The target is the chaperone protein Skp: MKKWLLAAGLGLALATSAQAADKIAIVNMGSLFQQVAQKTGVSNTLENEFKGRASELQRMETDLQAKMKKLQSMKAGSDRTKLEKDVMAQRQTFAQKAQAFEQDRARRSNEERGKLVTRIQTAVKSVANSQDIDLVVDANAVAYNSSDVKDITADVLKQVK

The starting design is a minibinder of 93 residues: SREELARMRESMRAIIAGLPGPEREAMRRLVEQAYDRAEELLARGVGPPMRRLYSVAIQVRAARVQLGPTSPPEARQQILQALRERLEELRAV

Computed backbone of the complex, before any changes:
Amino acid sequence: MKKWLLAAGLGLALATSAQAADKIAIVNMGSLFQQVAQKTGVSNTLENEFKGRASELQRMETDLQAKMKKLQSMKAGSDRTKLEKDVMAQRQTFAQKAQAFEQDRARRSNEERGKLVTRIQTAVKSVANSQDIDLVVDANAVAYNSSDVKDITADVLKQVK
Amino acid sequence: SREELARMRESMRAIIAGLPGPEREAMRRLVEQAYDRAEELLARGVGPPMRRLYSVAIQVRAARVQLGPTSPPEARQQILQALRERLEELRAV
Repeated sequence: MKKWLLAAGLGLALATSAQAADKIAIVNMGSLFQQVAQKTGVSNTLENEFKGRASELQRMETDLQAKMKKLQSMKAGSDRTKLEKDVMAQRQTFAQKAQAFEQDRARRSNEERGKLVTRIQTAVKSVANSQDIDLVVDANAVAYNSSDVKDITADVLKQVK
Repeated sequence: SREELARMRESMRAIIAGLPGPEREAMRRLVEQAYDRAEELLARGVGPPMRRLYSVAIQVRAARVQLGPTSPPEARQQILQALRERLEELRAV
């Protein structure tokens, strides 16, 4: 009776301790963001969105250069004054559109980053649940991780779309 | 693409070469560093974020339409600062 009770007690204590002490993984969030953005086409979508606007601004600048060159050969008069006013207005429009381009580029990048964070977190949760992982830490936030710590970056990438 | 990057780089060099004023060399250096970084990213198998190079191109073109020989130093400094910011963004990639 004593031997059986001691063995049972030791077995329970050891099993309880082992279960409480494991199931931590790491994920490389920086690598994951970059790869998910490429895989889902988000990078291509952002690039296409701004390529057309950049081409418009380039055309506007080229048109402005042609008008400024024309002014150099014009005689003083009402036609020259009219073109000078047009050039001044177009410079202001170019500056406004260039500023809007930068503001929208920053805003759209932040919006798409926020969407990707949510999608990655969902995939991390799914992988962690399927592998009985209790805690996932960003590899770049860790001062040290041993070779025994599981890296789920590849599994998470497969789960995202 | 590599071909598109090379065309953009040569276009920027041509525009900068024609710019007036004492800050032309500083602008040239910033733009060359931006394209060097983009080529570095491409060599690593990472596509450079072309929208950031579009921002660089827009600032260089802004200089061509907004600056002349008599332009105040403040206008040139604003464009130089915008280029520095674009370079820092590329370096953070």

The site is a helical surface of Skp where hydrophobic residues (L46, F50, L57, L64, F94, F101) lie among acidic ones (E47, E61, E102) and basic ones (K51, R91, R105). The binder meets it mainly with helix 3, helped by the preceding loop and helix 4. All structures and outcomes here are computed predictions, and no binding has been measured. Each variant is built on and compared with the template, meaning the best design so far.

Q: What does R61->A do in the binder's helix 3?

A: Predicted affinity decreases sharply. The arginine lies against Skp Q58 and E61 and forms a salt bridge with the latter. Alanine has neither the reach nor the charge for this, and no reliable bound arrangement emerges. This edit alone cannot tell us which loss matters more.

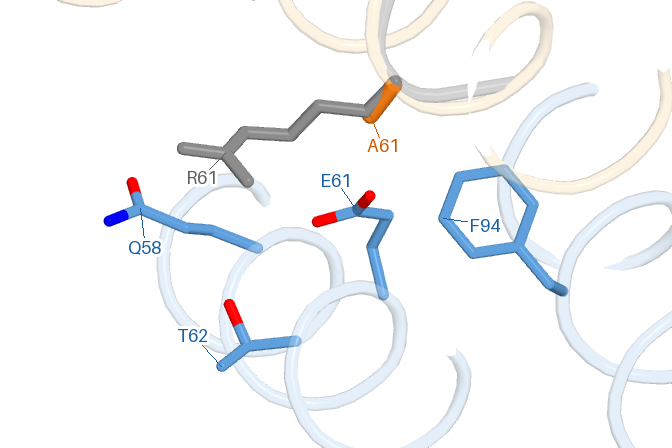
R61->A laid onto the template's pose near Skp Q58, E61, T62 and F94, with the old side chain gray, the new one orange and target residues blue. Each close-up shows one of several predicted models, with close polar atoms joined by dashes; the text counts only contacts that most of the models share.

Q: How does E89->W, in helix 4, fare?

A: It is computed to be strongly unfavorable. The glutamate pairs with Skp R105, and with tryptophan in its place the binder cannot be positioned with confidence. The lost salt bridge is a likely cause, though the bulky ring may also be hard to accommodate.

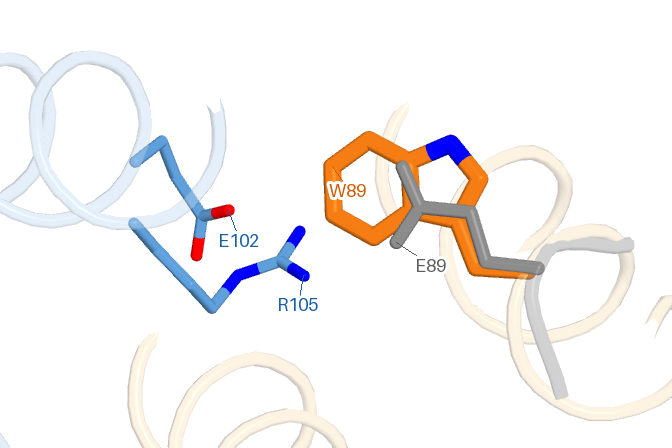
E89->W laid onto the template's pose, beside Skp E102 and R105.

Q: What about R52->I, in helix 3?

A: Predicted affinity increases. The arginine sits close to Skp R105, positive against positive, whereas isoleucine only grazes that residue. With so little new contact, the gain probably comes from relieving repulsion. This variant becomes the template.

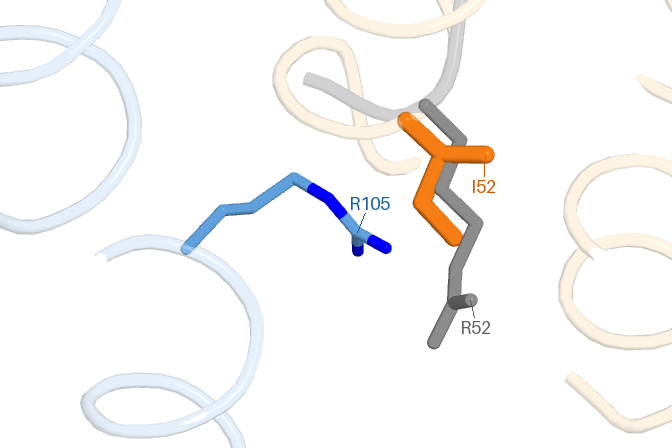
R52->I next to Skp R105.

Q: What follows from Q66->T, further along helix 3?

A: Predicted binding is about the same. The glutamine only brushes Skp R91 and A95, and the shorter threonine keeps no consistent contact. Binder V65 also loses its packing against Skp R91, apparently at little cost. The edit is not kept.

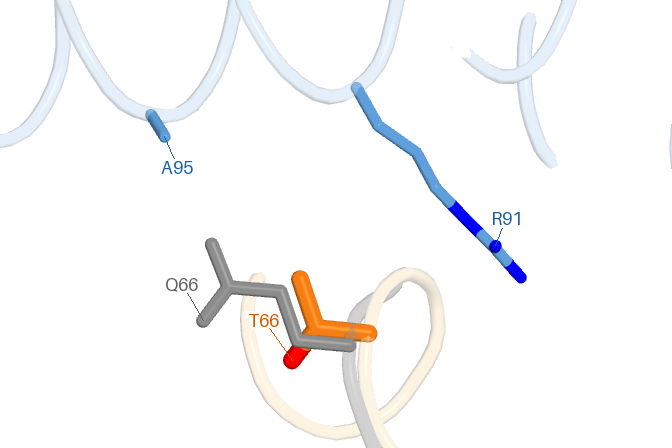
Q66->T with Skp R91 and A95.

Q: And R64->M, on the same helix?

A: This variant is a far poorer predicted binder. The arginine makes a second salt bridge to Skp E61, and meets Skp Q65 through packing and a backbone hydrogen bond. With methionine, no dependable complex is predicted. Since methionine is long but uncharged, the position seems to need arginine's charged, hydrogen-bonding tip.

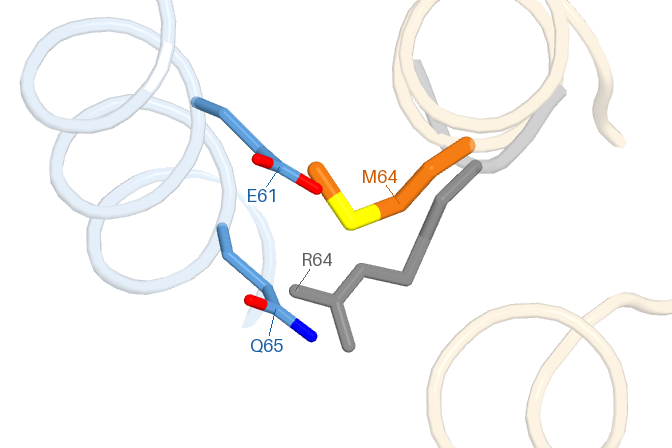
R64->M with Skp E61 and Q65.

Q: What is the effect of A62->S, also in helix 3?

A: The predicted effect is neutral, and the template stays. Both side chains make only glancing contact with Skp F94. Elsewhere, binder Q66 gains a hydrogen bond to the backbone of Skp R91, while binder E4 loses a salt bridge to Skp K51, changes that may offset each other.

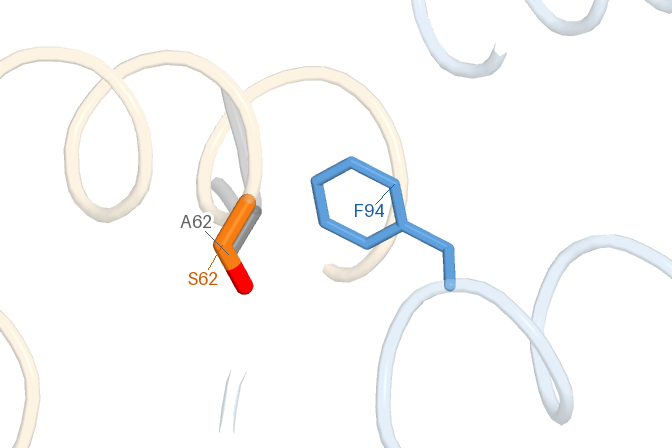
A62->S beside Skp F94.

Q: How does M50->I, early in helix 3, compare?

A: Predicted affinity is essentially unchanged. Methionine rests against Skp E47 and makes a backbone hydrogen bond to it, while isoleucine hardly reaches it. Several distant contacts shift too: binder V65, for instance, trades packing on Skp R91 for Skp M68. The methionine appears replaceable, but it remains in the template.

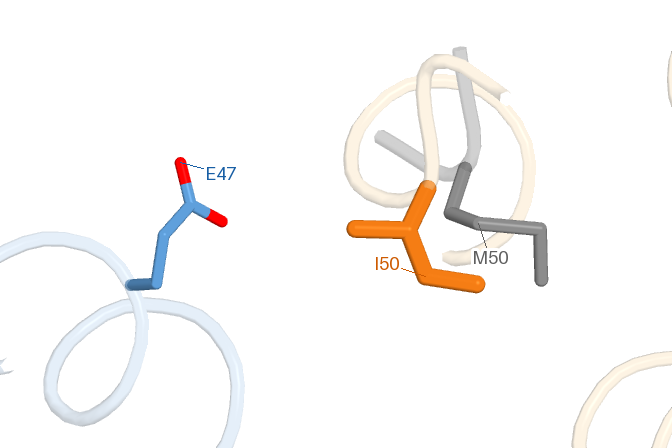
M50->I beside Skp E47.

Q: What happens with R51->E, a charge reversal in helix 3?

A: The edit is predicted to boost binding. The arginine has a salt bridge to Skp E47 and a hydrogen bond to Skp S109, but it also lies near the positive Skp R105. Glutamate gives up those bonds and settles against Skp L46, F50 and R105. Binder P48 gains a backbone hydrogen bond to Skp S43, and binder Y54 gains packing on Skp E47, although binder E4 leaves Skp K51 and ends up near the like-charged E47.

As at position 52, removing positive charge near Skp R105 plausibly explains the gain, here even at the price of salt bridges. The template now carries R52->I + R51->E.

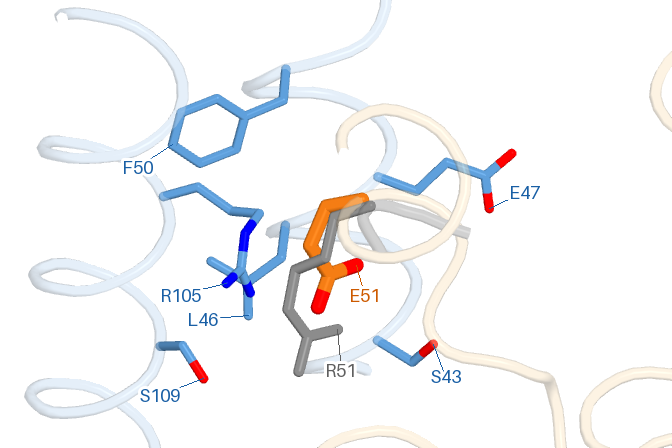
R51->E among Skp S43, L46, E47, F50, R105 and S109.

Q: What does the same reversal do further along the helix, as R61->E?

A: The predicted effect is strongly negative. The arginine's salt-bridge partner is Skp E61, so the edit would set one carboxylate against another. That repulsion is a reasonable inference, but the modelled complex is too uncertain to show it.

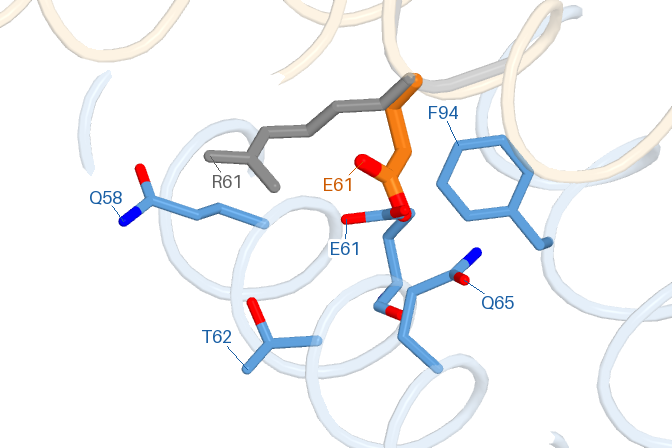
R61->E laid onto the template's pose, with Skp Q58, E61, T62, Q65 and F94.

Q: What comes of V46->Y, in the loop before helix 3?

A: It is computed to be neutral and is not carried forward. Valine skims Skp Q34 and Q38, while the larger tyrosine packs against both and against Skp Q35. However, the backbone hydrogen bond to Skp Q38 moves from binder G45 to G47, binder P48 loses its bond to Skp S43, and binder R86 loses packing on Skp E102. The new contacts seem merely to replace old ones.

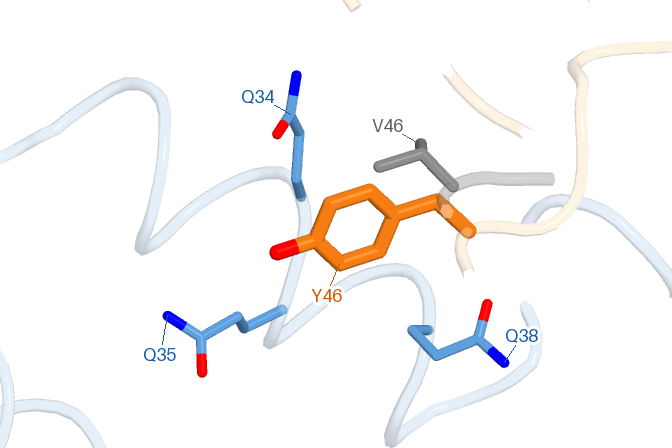
V46->Y with Skp Q34, Q35 and Q38.

Q: Back in helix 3, how does V65->M do?

A: Predicted affinity holds level, so valine stays. Methionine keeps the packing against Skp E61, L64 and F94 and the backbone hydrogen bond to Skp R91, though it no longer packs against R91. Binder E4 regains its salt bridge with Skp K51. This largely hydrophobic patch appears to accept either nonpolar side chain.

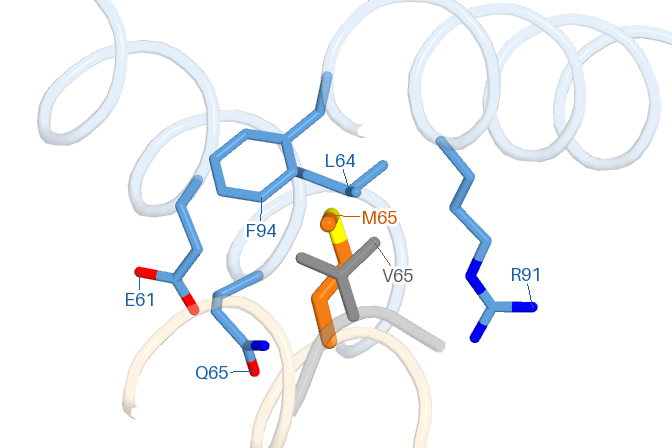
V65->M among Skp E61, L64, Q65, R91 and F94.

Q: And Q66->M, one residue along?

A: The variant is a comparable predicted binder and is not adopted. Where glutamine has only faint contacts, methionine lies against Skp R91 and F94 and makes a backbone hydrogen bond to R91. Binder A62 and V65 gain packing as well, although V65 loses it with Skp R91. The contacts do not explain why this fuller interface brings no gain.

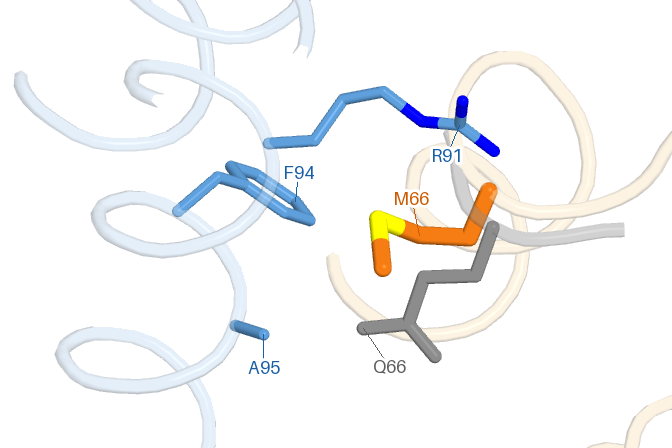
Q66->M with Skp R91, F94 and A95.

Q: What does A62->T do in helix 3?

A: Predicted binding hardly moves. Threonine, like alanine, only brushes Skp F94, and its hydroxyl has little to offer an aromatic ring. Binder Q66 gains a hydrogen bond to the Skp R91 backbone, while binder R86 loses packing on Skp E102. The template is unchanged.

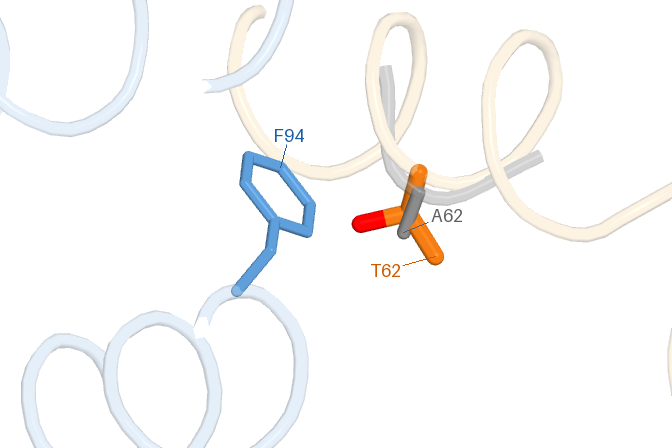
A62->T beside Skp F94.

Q: What if the edit is A62->V instead?

A: The predicted effect is again neutral. Valine does pack against Skp F94, which alanine scarcely reaches, but that added contact seems worth little. Serine, threonine and valine all do about as well as alanine, which is retained.

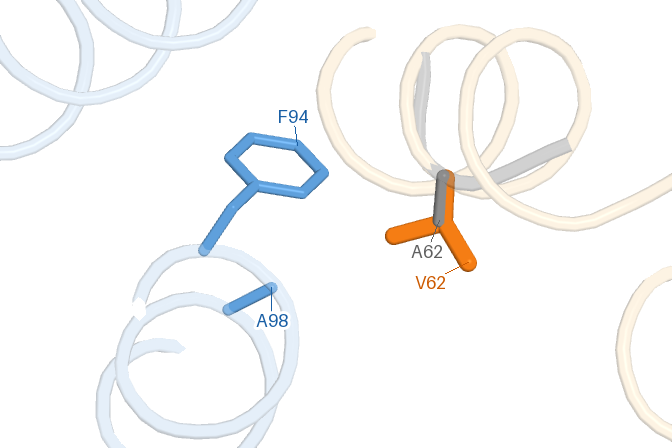
A62->V with Skp F94 and A98.

Q: How does R61->P fare within helix 3?

A: It is predicted to diminish binding. Proline still touches Skp E61 but loses the salt bridge and the packing on Skp Q58. New packing by binder I58, A62 and V65 evidently does not compensate. Short reach is a likely cause, and proline may also strain the helix because it lacks a backbone NH. The contacts leave unclear why it costs less than alanine, which is judged against a different template.

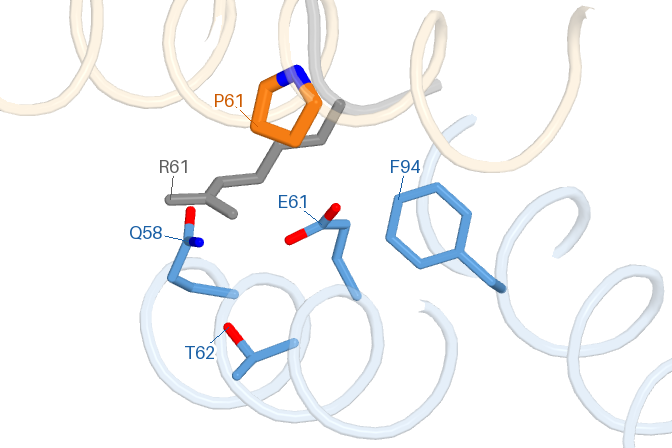
R61->P with Skp Q58, E61, T62 and F94.

Q: And R61->M at that position?

A: Predicted affinity is about the same, and arginine stays. Methionine loses the salt bridge but keeps the packing on Skp Q58 and E61 and extends it to Skp L57 and F94. Binder Q66 also gains a hydrogen bond to the Skp R91 backbone. Hydrophobic contact can apparently stand in for the charge pair. Taken together, the edits here suggest a need for a long side chain that is not negative.

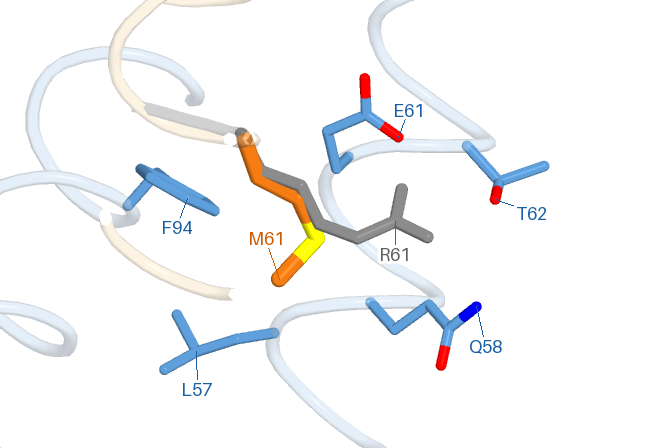
R61->M among Skp L57, Q58, E61, T62 and F94.

Q: What does E4->K, in helix 1, bring?

A: It is computed to be neutral and is not kept. The glutamate lies near the like-charged Skp E47, and lysine turns that into a salt bridge. The contacts alone would suggest a gain, so perhaps this pair is too peripheral or too exposed to water to count for much.

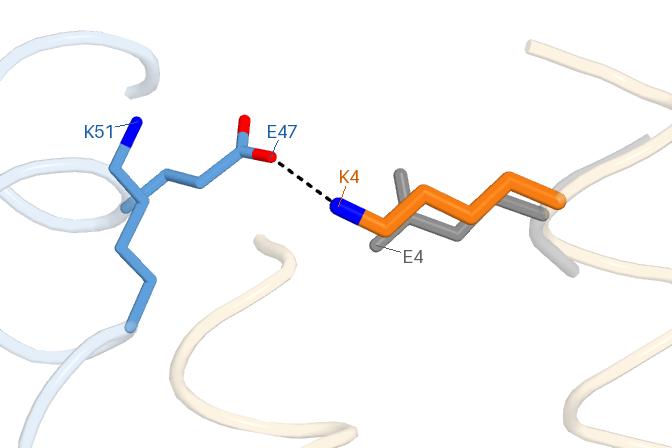
E4->K with Skp E47 and K51.

Q: What about P48->L, in the loop before helix 3?

A: Predicted binding shows no clear change, and proline stays. The backbone hydrogen bond to Skp S43 dwindles to a light touch, and binder R86 loses packing on Skp E102. As with V46->Y, neither contact looks essential.

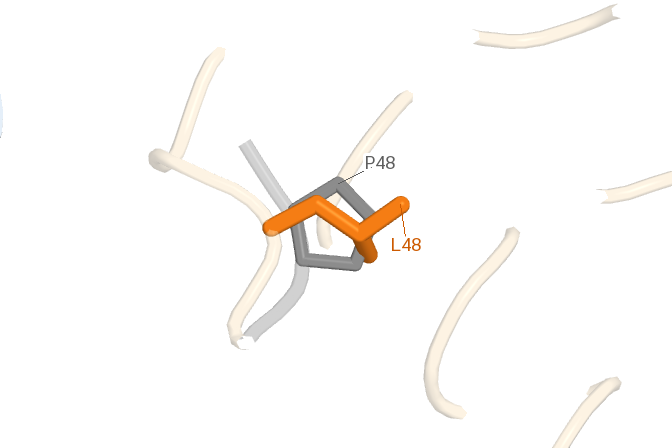
P48->L, with no Skp residue near enough to be drawn.

The best design overall carries R52->I + R51->E. It is a far better predicted binder than the start, with a confidently modelled interface: SREELARMRESMRAIIAGLPGPEREAMRRLVEQAYDRAEELLARGVGPPMEILYSVAIQVRAARVQLGPTSPPEARQQILQALRERLEELRAV

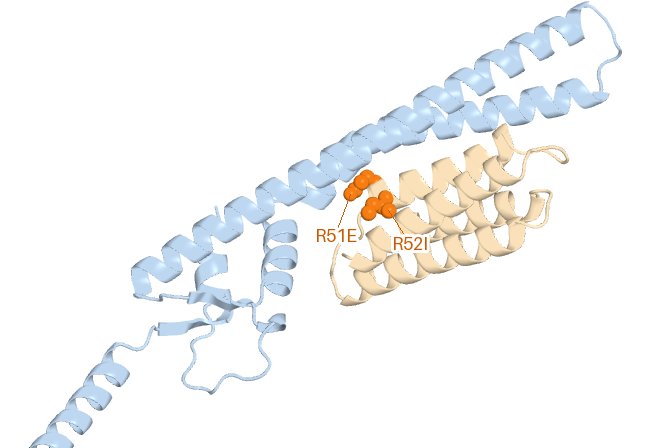
The whole final complex, with Skp pale blue, the binder pale orange and the side chains changed by R52->I + R51->E as orange spheres.

For this target, the predictions favor a helix that lays nonpolar and aromatic side chains along Skp's hydrophobic residues. Binder Y54 covers Skp F50 and F101, binder I58 meets Skp L57, A98 and F101, and binder S55 adds a hydrogen bond to Skp E102, though no variant tests these positions. At binder position 65, either valine or methionine suits Skp L64 and F94.

Around Skp E61, the predictions favor arginine at binder position 64 and a long side chain, arginine or methionine, at binder position 61. They disfavor methionine at the former and alanine, proline or glutamate at the latter. Around Skp R105, they favor glutamate at binder positions 51 and 89 and an uncharged residue such as isoleucine at 52, and they argue against arginine at 51 or 52 and tryptophan at 89.

Binder positions 4, 46, 48, 50, 62 and 66 tolerate the edits tried, but extra contacts there bring no clear predicted gain. What the predictions reward is keeping the hold around Skp E61 while clearing the positive charges at binder positions 51 and 52 away from Skp R105.